Target: a Cupin type-2 domain-containing protein from Burkholderiales.

Target sequence: MNVTRSHEGQTVQVLGDRVTIKLPSDQSTHGLSIVTVHVPPGSGTPCVTHAQEEEVYFVLEGELLMHTPTERHHLQAGDMVHLPPLTPHGYRNPGEQPACFLAWTVGGPMDRFFVKMAESVHELPRDLDRMQAVMAEHGVECVS

Starting binder: DELRRLKEKRELKRKFLKYIERLKEKRGGSHSFTDYEYIELFFSFKKKFLRNQRDRDDRDRDRDRDR

Folding the sequences together gives this model.
């Protein structure tokens, strides 16, 4: 039995968001990774797909807008979204308060993607080419 | 092929940075974009850039065949 306390876990800055790794995929027998994502007001991601990863986001605090080019879903604390592989999705905090969600991932090491993004991408637009390289390496594609 | 792809990536980035500067000038010169905005603008710009490259390549192939 391995306990991770609320203040524990590797924390990295992924663009505008703070990601804390609660369960690294290499410490899970079946490659499960679990992170928390702290999303300041107005922060988020474009719509992307993951080639192999299946994800679940569960909102812990605040609001989260899930979006695709054709869909928008407003989530509150307690709401969940399930994201099979190749499902287009983006998120944004549309509110004026911080948001936080828990993300479960299997089928690929999304925690390693977050670490690599944090290591390689520090400032936009300067690091856009590095961002593209990390996304391609991890099978993350932008959908527009 | 690898060198060609690197040159295309450099050209894309150069043109995108020029586009961003033009947007900043239109919005008052001191406007700053969030990371989210940069990402959205970049991938939208990249899609148009690649479409324009494909259209140009098609025209070049047609000209070569007509010679």
């Amino acid at each position: 039995m391995n306990v991770t306390r609320s203040h524990e876990g590797q924390t990295v800055q992924v663009l505008g968001d703070r990601v804390t790794i609660k369960l690294p995929s290499d410490q899970s027998t079946h490659g499960l990774s679990i992170v928390t994502v702290h999303v300041p007001p107005g922060s988020g991601t474009p719509c992307v797909t993951h080639a192999q990863e299946e994800e679940v986001y569960f909102v812990l605090e605040g609001e989260l807008l899930m979006h695709t080019p054709t869909e928008r879903h407003h989530l509150q604390a307690g709401d969940m979204v399930h994201l099979p592989p190749l499902t287009p999705h983006g998120y944004r905090n549309p509110g004026e308060q911080p948001a936080c969600f828990l993300a479960w991932t299997v089928g690929g090491p999304m925690d390693r993607f977050f670490v690599k993004m944090a290591e390689s991408v520090h400032e936009l637009p300067r690091d856009l080419d590095r961002m593209q390289a990390v996304m391609a390496e991890h099978g993350v594609e932008c959908v527009s | 092929d690898e060198l060609r792809r690197l040159k295309e990536k450099r050209e894309l980035k150069r043109k995108f940075l020029k586009y961003i500067e033009r947007l900043k000038e239109k919005r008052g010169g001191s406007h700053s974009f969030t990371d989210y905005e940069y990402i959205e603008l970049f991938f939208s710009f990249k899609k148009k850039f690649l479409r324009n490259q494909r259209d140009r390549d098609d025209r070049d192939r047609d000209r070569d065949r007509d010679r």

Every structure and outcome here is computed; none is measured.

## Trial 1

The starting binder is the first template, the design to beat. K13→R replaces a helix 1 lysine that hydrogen-bonds to the backbone of target R126 and forms a salt bridge with D129. Predicted outcome: essentially no change in affinity. Arginine only grazes D129, and the contacts do not explain why this costs so little. The template keeps K13.

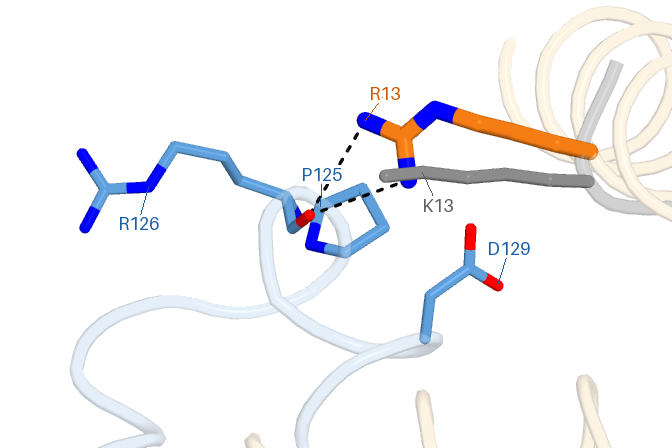
K13→R near target P125, R126 and D129, with the old side chain gray, the new one orange and target residues blue. Throughout, dashed lines are the polar contacts of just the one model drawn; the text counts only contacts that most of the models share.

## Trial 2

I39→L/S44→P alters helix 2, where I39 rests against target P46, L124 and M131 and S44 has no lasting contact. The complex is predicted to form more readily. Leucine keeps the same partners, proline brushes target S144, and the binder's F43 now reaches P46. The nonpolar surfaces may fit more closely, though neither mutation can be credited alone. Both enter the template.

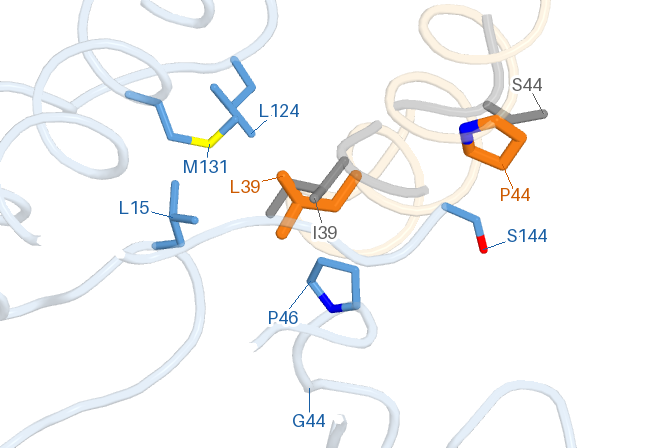
I39→L/S44→P near target P46, L124, M131 and S144.

## Trial 3

D1→S changes the binder's first residue, a loop position off the interface. Against the template, the computed binding outcome is a wash. Serine makes no lasting contact either, which probably explains why the mutation is neutral. It is not kept.

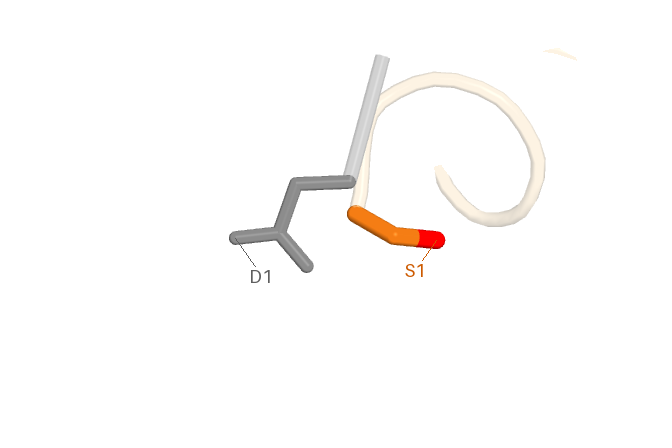
D1→S, with no target residue close enough to draw.

## Trial 4

D35→E/Y36→F changes neighbors in helix 2. D35 lies against target L15 and L124, and Y36 against S43, G44, T45 and R92. With these mutations, binding is expected to weaken. Both new residues keep those partners, and glutamate adds a hydrogen bond to the backbone of target G16, so the contacts do not account for the loss. The missing hydroxyl or the longer acid could be responsible. The template stands.

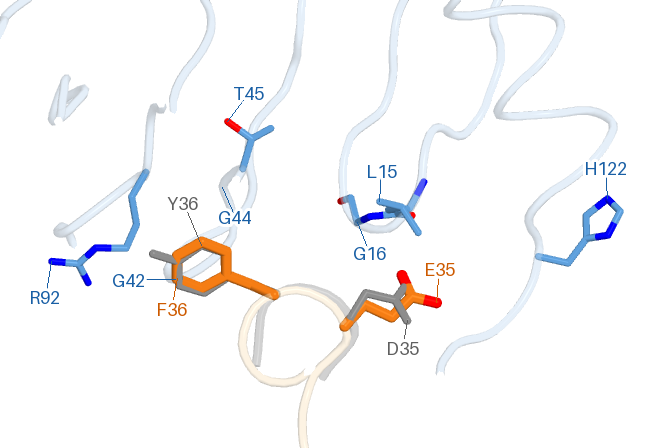
D35→E/Y36→F near target L15, G16, G44, T45 and R92.

## Trial 5

Y36→N puts a small amide in place of the ring covering target S43, G44, T45 and R92. Predicted outcome: loss of affinity. Asparagine retains only S43, while the binder's E40 gains a salt bridge with R92. That charge pair apparently cannot replace the ring's broad contact, and Y36 stays.

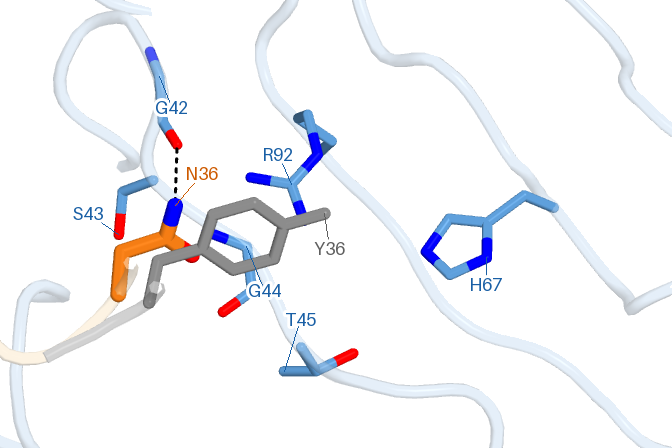
Y36→N near target S43, G44, T45 and R92.

## Trial 6

L39→K/F43→L changes two helix 2 residues that share target P46 and M131. L39 also touches L124, and F43 touches M135 and C142. The complex is predicted to form far less readily, and the binder cannot be placed reliably. Adding a charge to this nonpolar patch and shrinking the ring could each do harm. Neither mutation is kept.

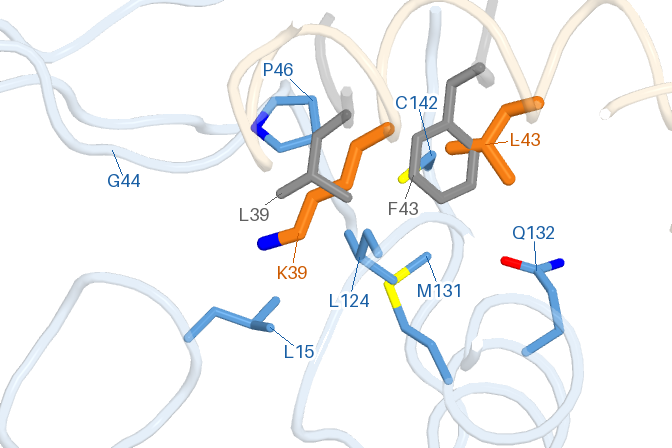
L39→K/F43→L near target P46, L124, M131 and C142.

## Trial 7

L17→Y/K46→M replaces a helix 1 leucine resting on target P125 and a helix 2 lysine hydrogen-bonded to target Q132. The computed binding outcome is a large loss, with no dependable bound structure. Tyrosine may be too bulky beside P125, and methionine cannot donate lysine's hydrogen bond, but their effects cannot be separated. The template is unchanged.

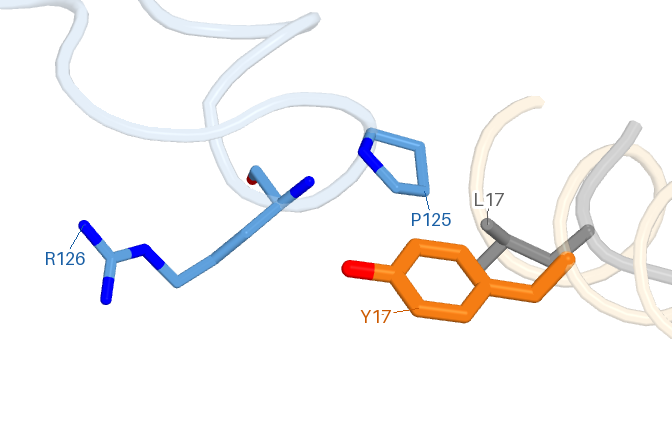
L17→Y, one mutation of the pair, near target P125 and R126.

## Trial 8

Y36→P/K46→H changes the tyrosine lying over target S43, G44, T45 and R92, along with the lysine bonded to Q132. Binding is expected to weaken sharply, and the binder's placement becomes uncertain. Proline removes the aromatic surface and may disturb helix 2, while histidine may fall short of Q132. Both are discarded.

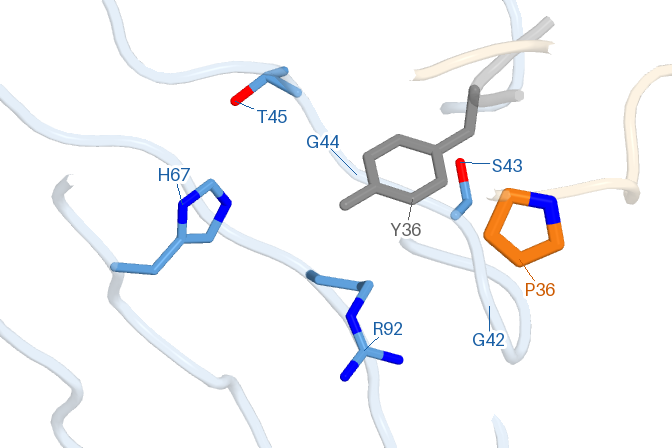
Y36→P near target S43, G44, T45 and R92, with the variant laid onto the template's pose.

## Trial 9

F42→E swaps the helix 2 ring that sits against target L128 and Q132 for an acid. Predicted outcome: a large loss of affinity. No reliable complex emerges. The likely cause is the loss of nonpolar cover for L128, together with the cost of taking a carboxylate out of water. F42 stays.

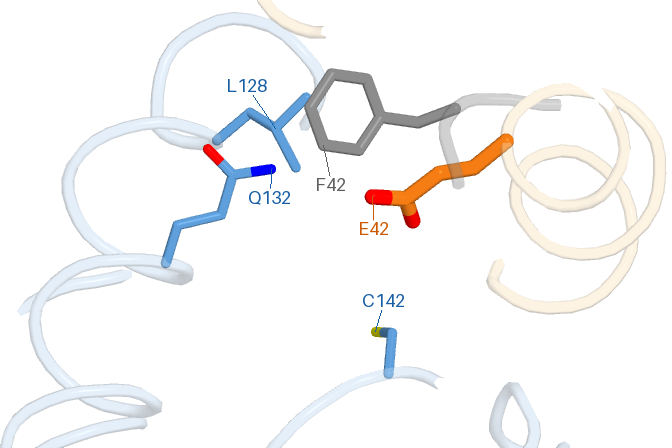
F42→E near target L128, Q132 and C142.

## Trial 10

E8→L replaces a helix 1 glutamate that has no regular partner on the target. The complex is predicted to form about as readily as before. Leucine finds no partner either, so its nonpolar surface presumably goes unused. The template keeps E8.

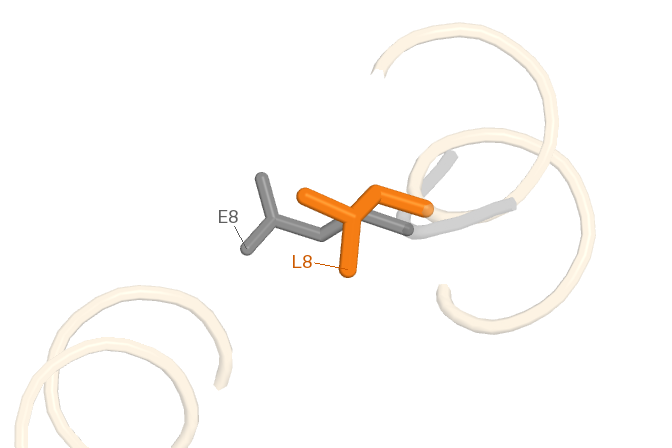
E8→L, with no target residue within drawing range.

## Trial 11

Y38→D replaces the helix 2 tyrosine that leans on target L124 and P125. Relative to the template, the computed binding outcome is a heavy loss, and the model cannot settle on a bound position. A short, charged side chain is probably a poor match for these nonpolar loop residues. The mutation is dropped.

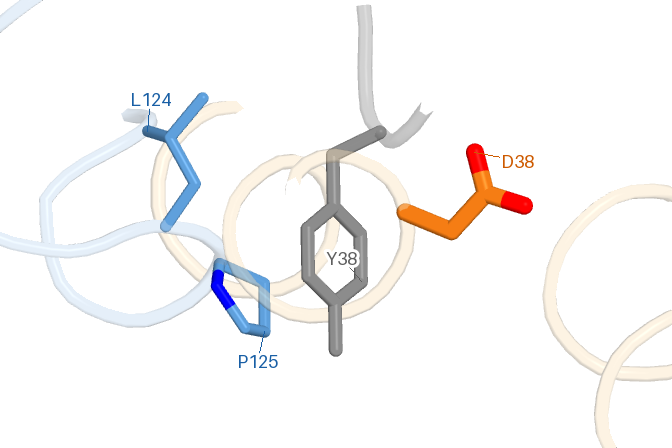
Y38→D near target L124 and P125, with the variant superimposed on the template's pose.

## Trial 12

K9→R/Y38→L changes a helix 1 lysine with no lasting contact and the same tyrosine beside target L124 and P125. With this pair, binding is expected to improve. Arginine lies along target D129, Q132 and A133. Leucine keeps L124 but gives up P125, and the binder's D35 loses target L15. Arginine may extend the interface while leucine preserves the nonpolar contact that aspartate could not, though their shares are unknown. Both join the template.

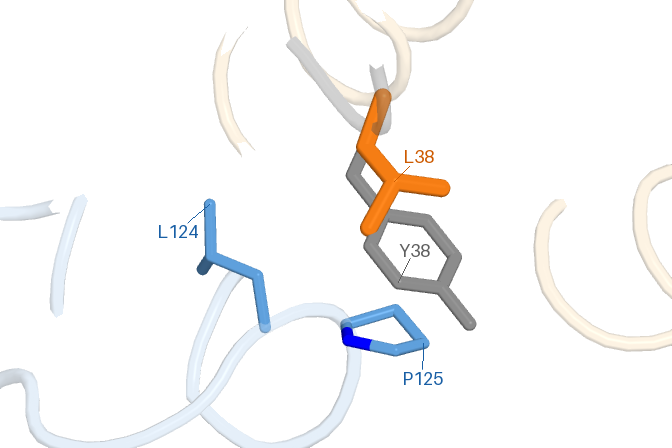
Y38→L, one mutation of the pair, near target L124 and P125.

## Trial 13

R9→Q/K13→I removes two positive charges from helix 1. R9 touches target D129, Q132 and A133. K13 hydrogen-bonds to the R126 backbone, rests on L128 and forms a salt bridge with D129. Predicted outcome: loss of affinity. Glutamine only skims D129 and Q132, and isoleucine keeps just L128, although the binder's D35 regains target L15. The acidic D129 seems to favor a basic side chain nearby. R9 and K13 stay.

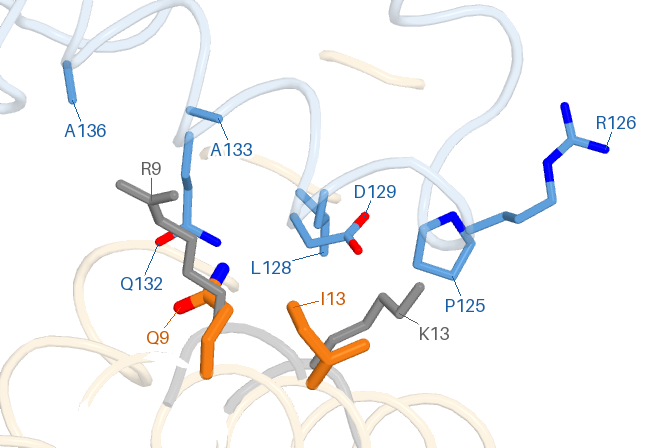
R9→Q/K13→I near target R126, L128, D129, Q132 and A133.

## Trial 14

L17→I moves the branch point of the helix 1 side chain resting on target P125. The complex is predicted to form more readily. Isoleucine keeps that contact, and the binder's F16 now reaches P125 too. The new shape may let both residues fit around the proline ring. I17 enters the template.

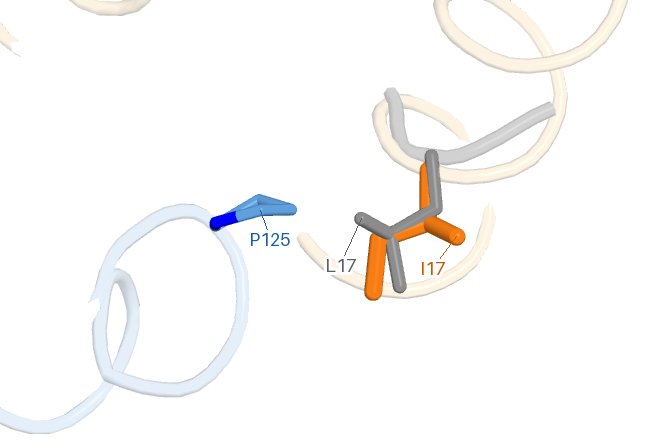
L17→I beside target P125.

## Trial 15

L38→E/K47→L changes two helix 2 residues: the leucine against target L124 and a lysine that touches and hydrogen-bonds to target S144. The computed binding outcome is a large loss, with no trustworthy placement. As with Y38→D, an acid beside L124 is a likely cause, but removing lysine's hydrogen bond may contribute. Neither mutation is carried forward.

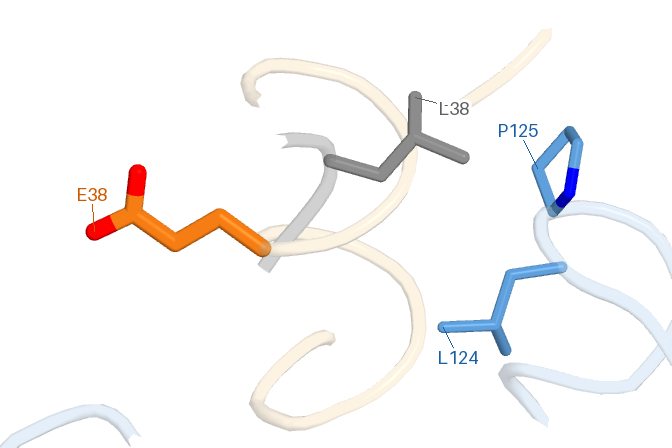
L38→E near target L124 and P125, with the variant overlaid on the template's pose.

## Trial 16

R63→L changes a residue near the binder's C-terminus that has no lasting target contact. Binding is expected to stay about the same. Leucine also stays off the interface, probably explaining the result, and the binder's K47 loses its packing against target S144 at no evident cost. R63 remains.

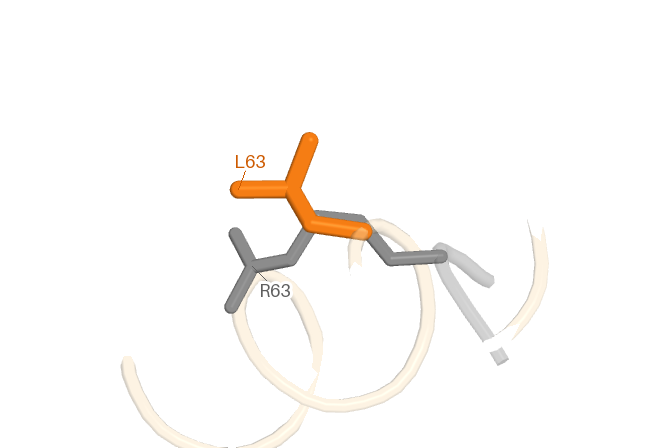
R63→L, with no target residue near enough to show.

## Trial 17

D35→N/L39→R changes the aspartate touching target L124 and the leucine set among P46, L124 and M131. Predicted outcome: loss of affinity. Both new residues keep those partners and reach target L15, and arginine hydrogen-bonds to the G44 backbone. A charge in this nonpolar patch may cost more than the added contacts return, which would also fit L39→K/F43→L, but neither trial isolates it. The template holds.

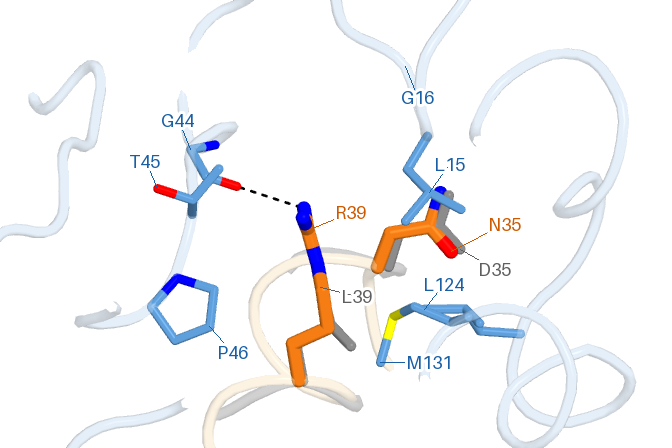
D35→N/L39→R near target L15, G44, P46, L124 and M131.

## Trial 18

L12→F enlarges a helix 1 residue that only brushes target Q132. The complex is predicted to form far less readily. Phenylalanine still just grazes Q132, while the binder's K13 loses target L128 and its L39 gains target L15. The ring may shift the binder's helices, but these small changes do not explain so large a drop. L12 stays.

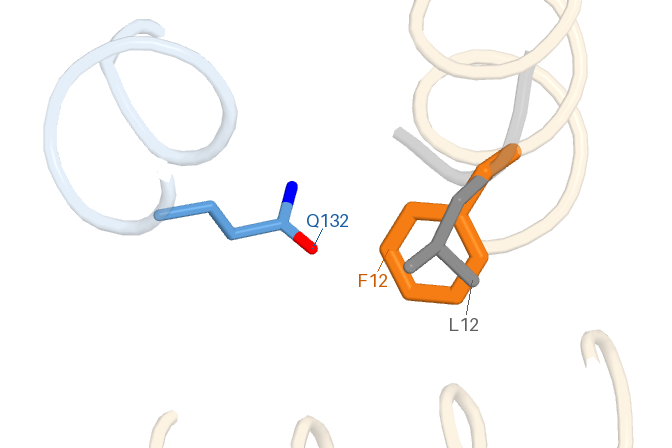
L12→F near target Q132.

## The final design

The best design is the template from trial 14, carrying K9→R/L17→I/Y38→L/I39→L/S44→P. It is predicted to bind far better than the starting binder, and its interface is modelled with confidence.

Final binder: DELRRLKERRELKRKFIKYIERLKEKRGGSHSFTDYELLELFFPFKKKFLRNQRDRDDRDRDRDRDR

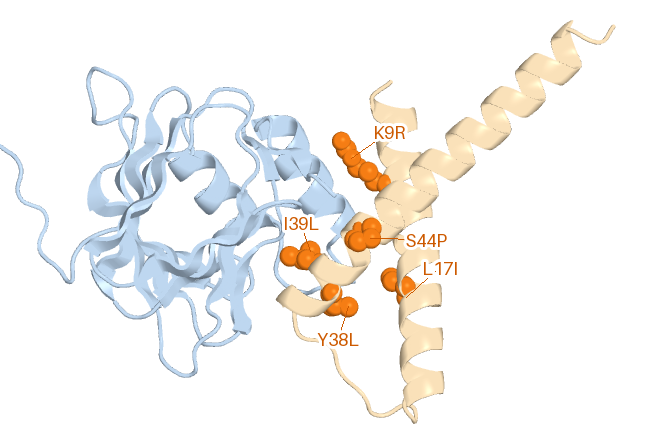
The final complex, with the target pale blue, the binder pale orange and side chains that differ from the start as orange spheres.

## What the target wants

The predictions favor a nonpolar center on helix 2. Binder L38 and L39 cover target L124, with L39 also meeting P46 and M131. Binder F42 covers L128, M131 and Q132, and F43 meets P46, M131, M135 and C142. On helix 1, F16 and I17 sit against target P125, where isoleucine does better than leucine. Binder position 36 favors tyrosine over a small amide for covering target G44, T45 and R92, and neither variant that replaces the neighboring D35 does better.

Around this center, the predictions favor long, basic side chains: binder R9 and K13 near target D129, K46 at Q132 and K47 at S144. Much of that evidence comes from paired mutations, and position 13 also tolerates arginine.

They disfavor acids at binder positions 38 and 42, phenylalanine at 12 and, less certainly, positive charge at 39. Mutations off the interface, at 1, 8 and 63, leave predicted binding about the same.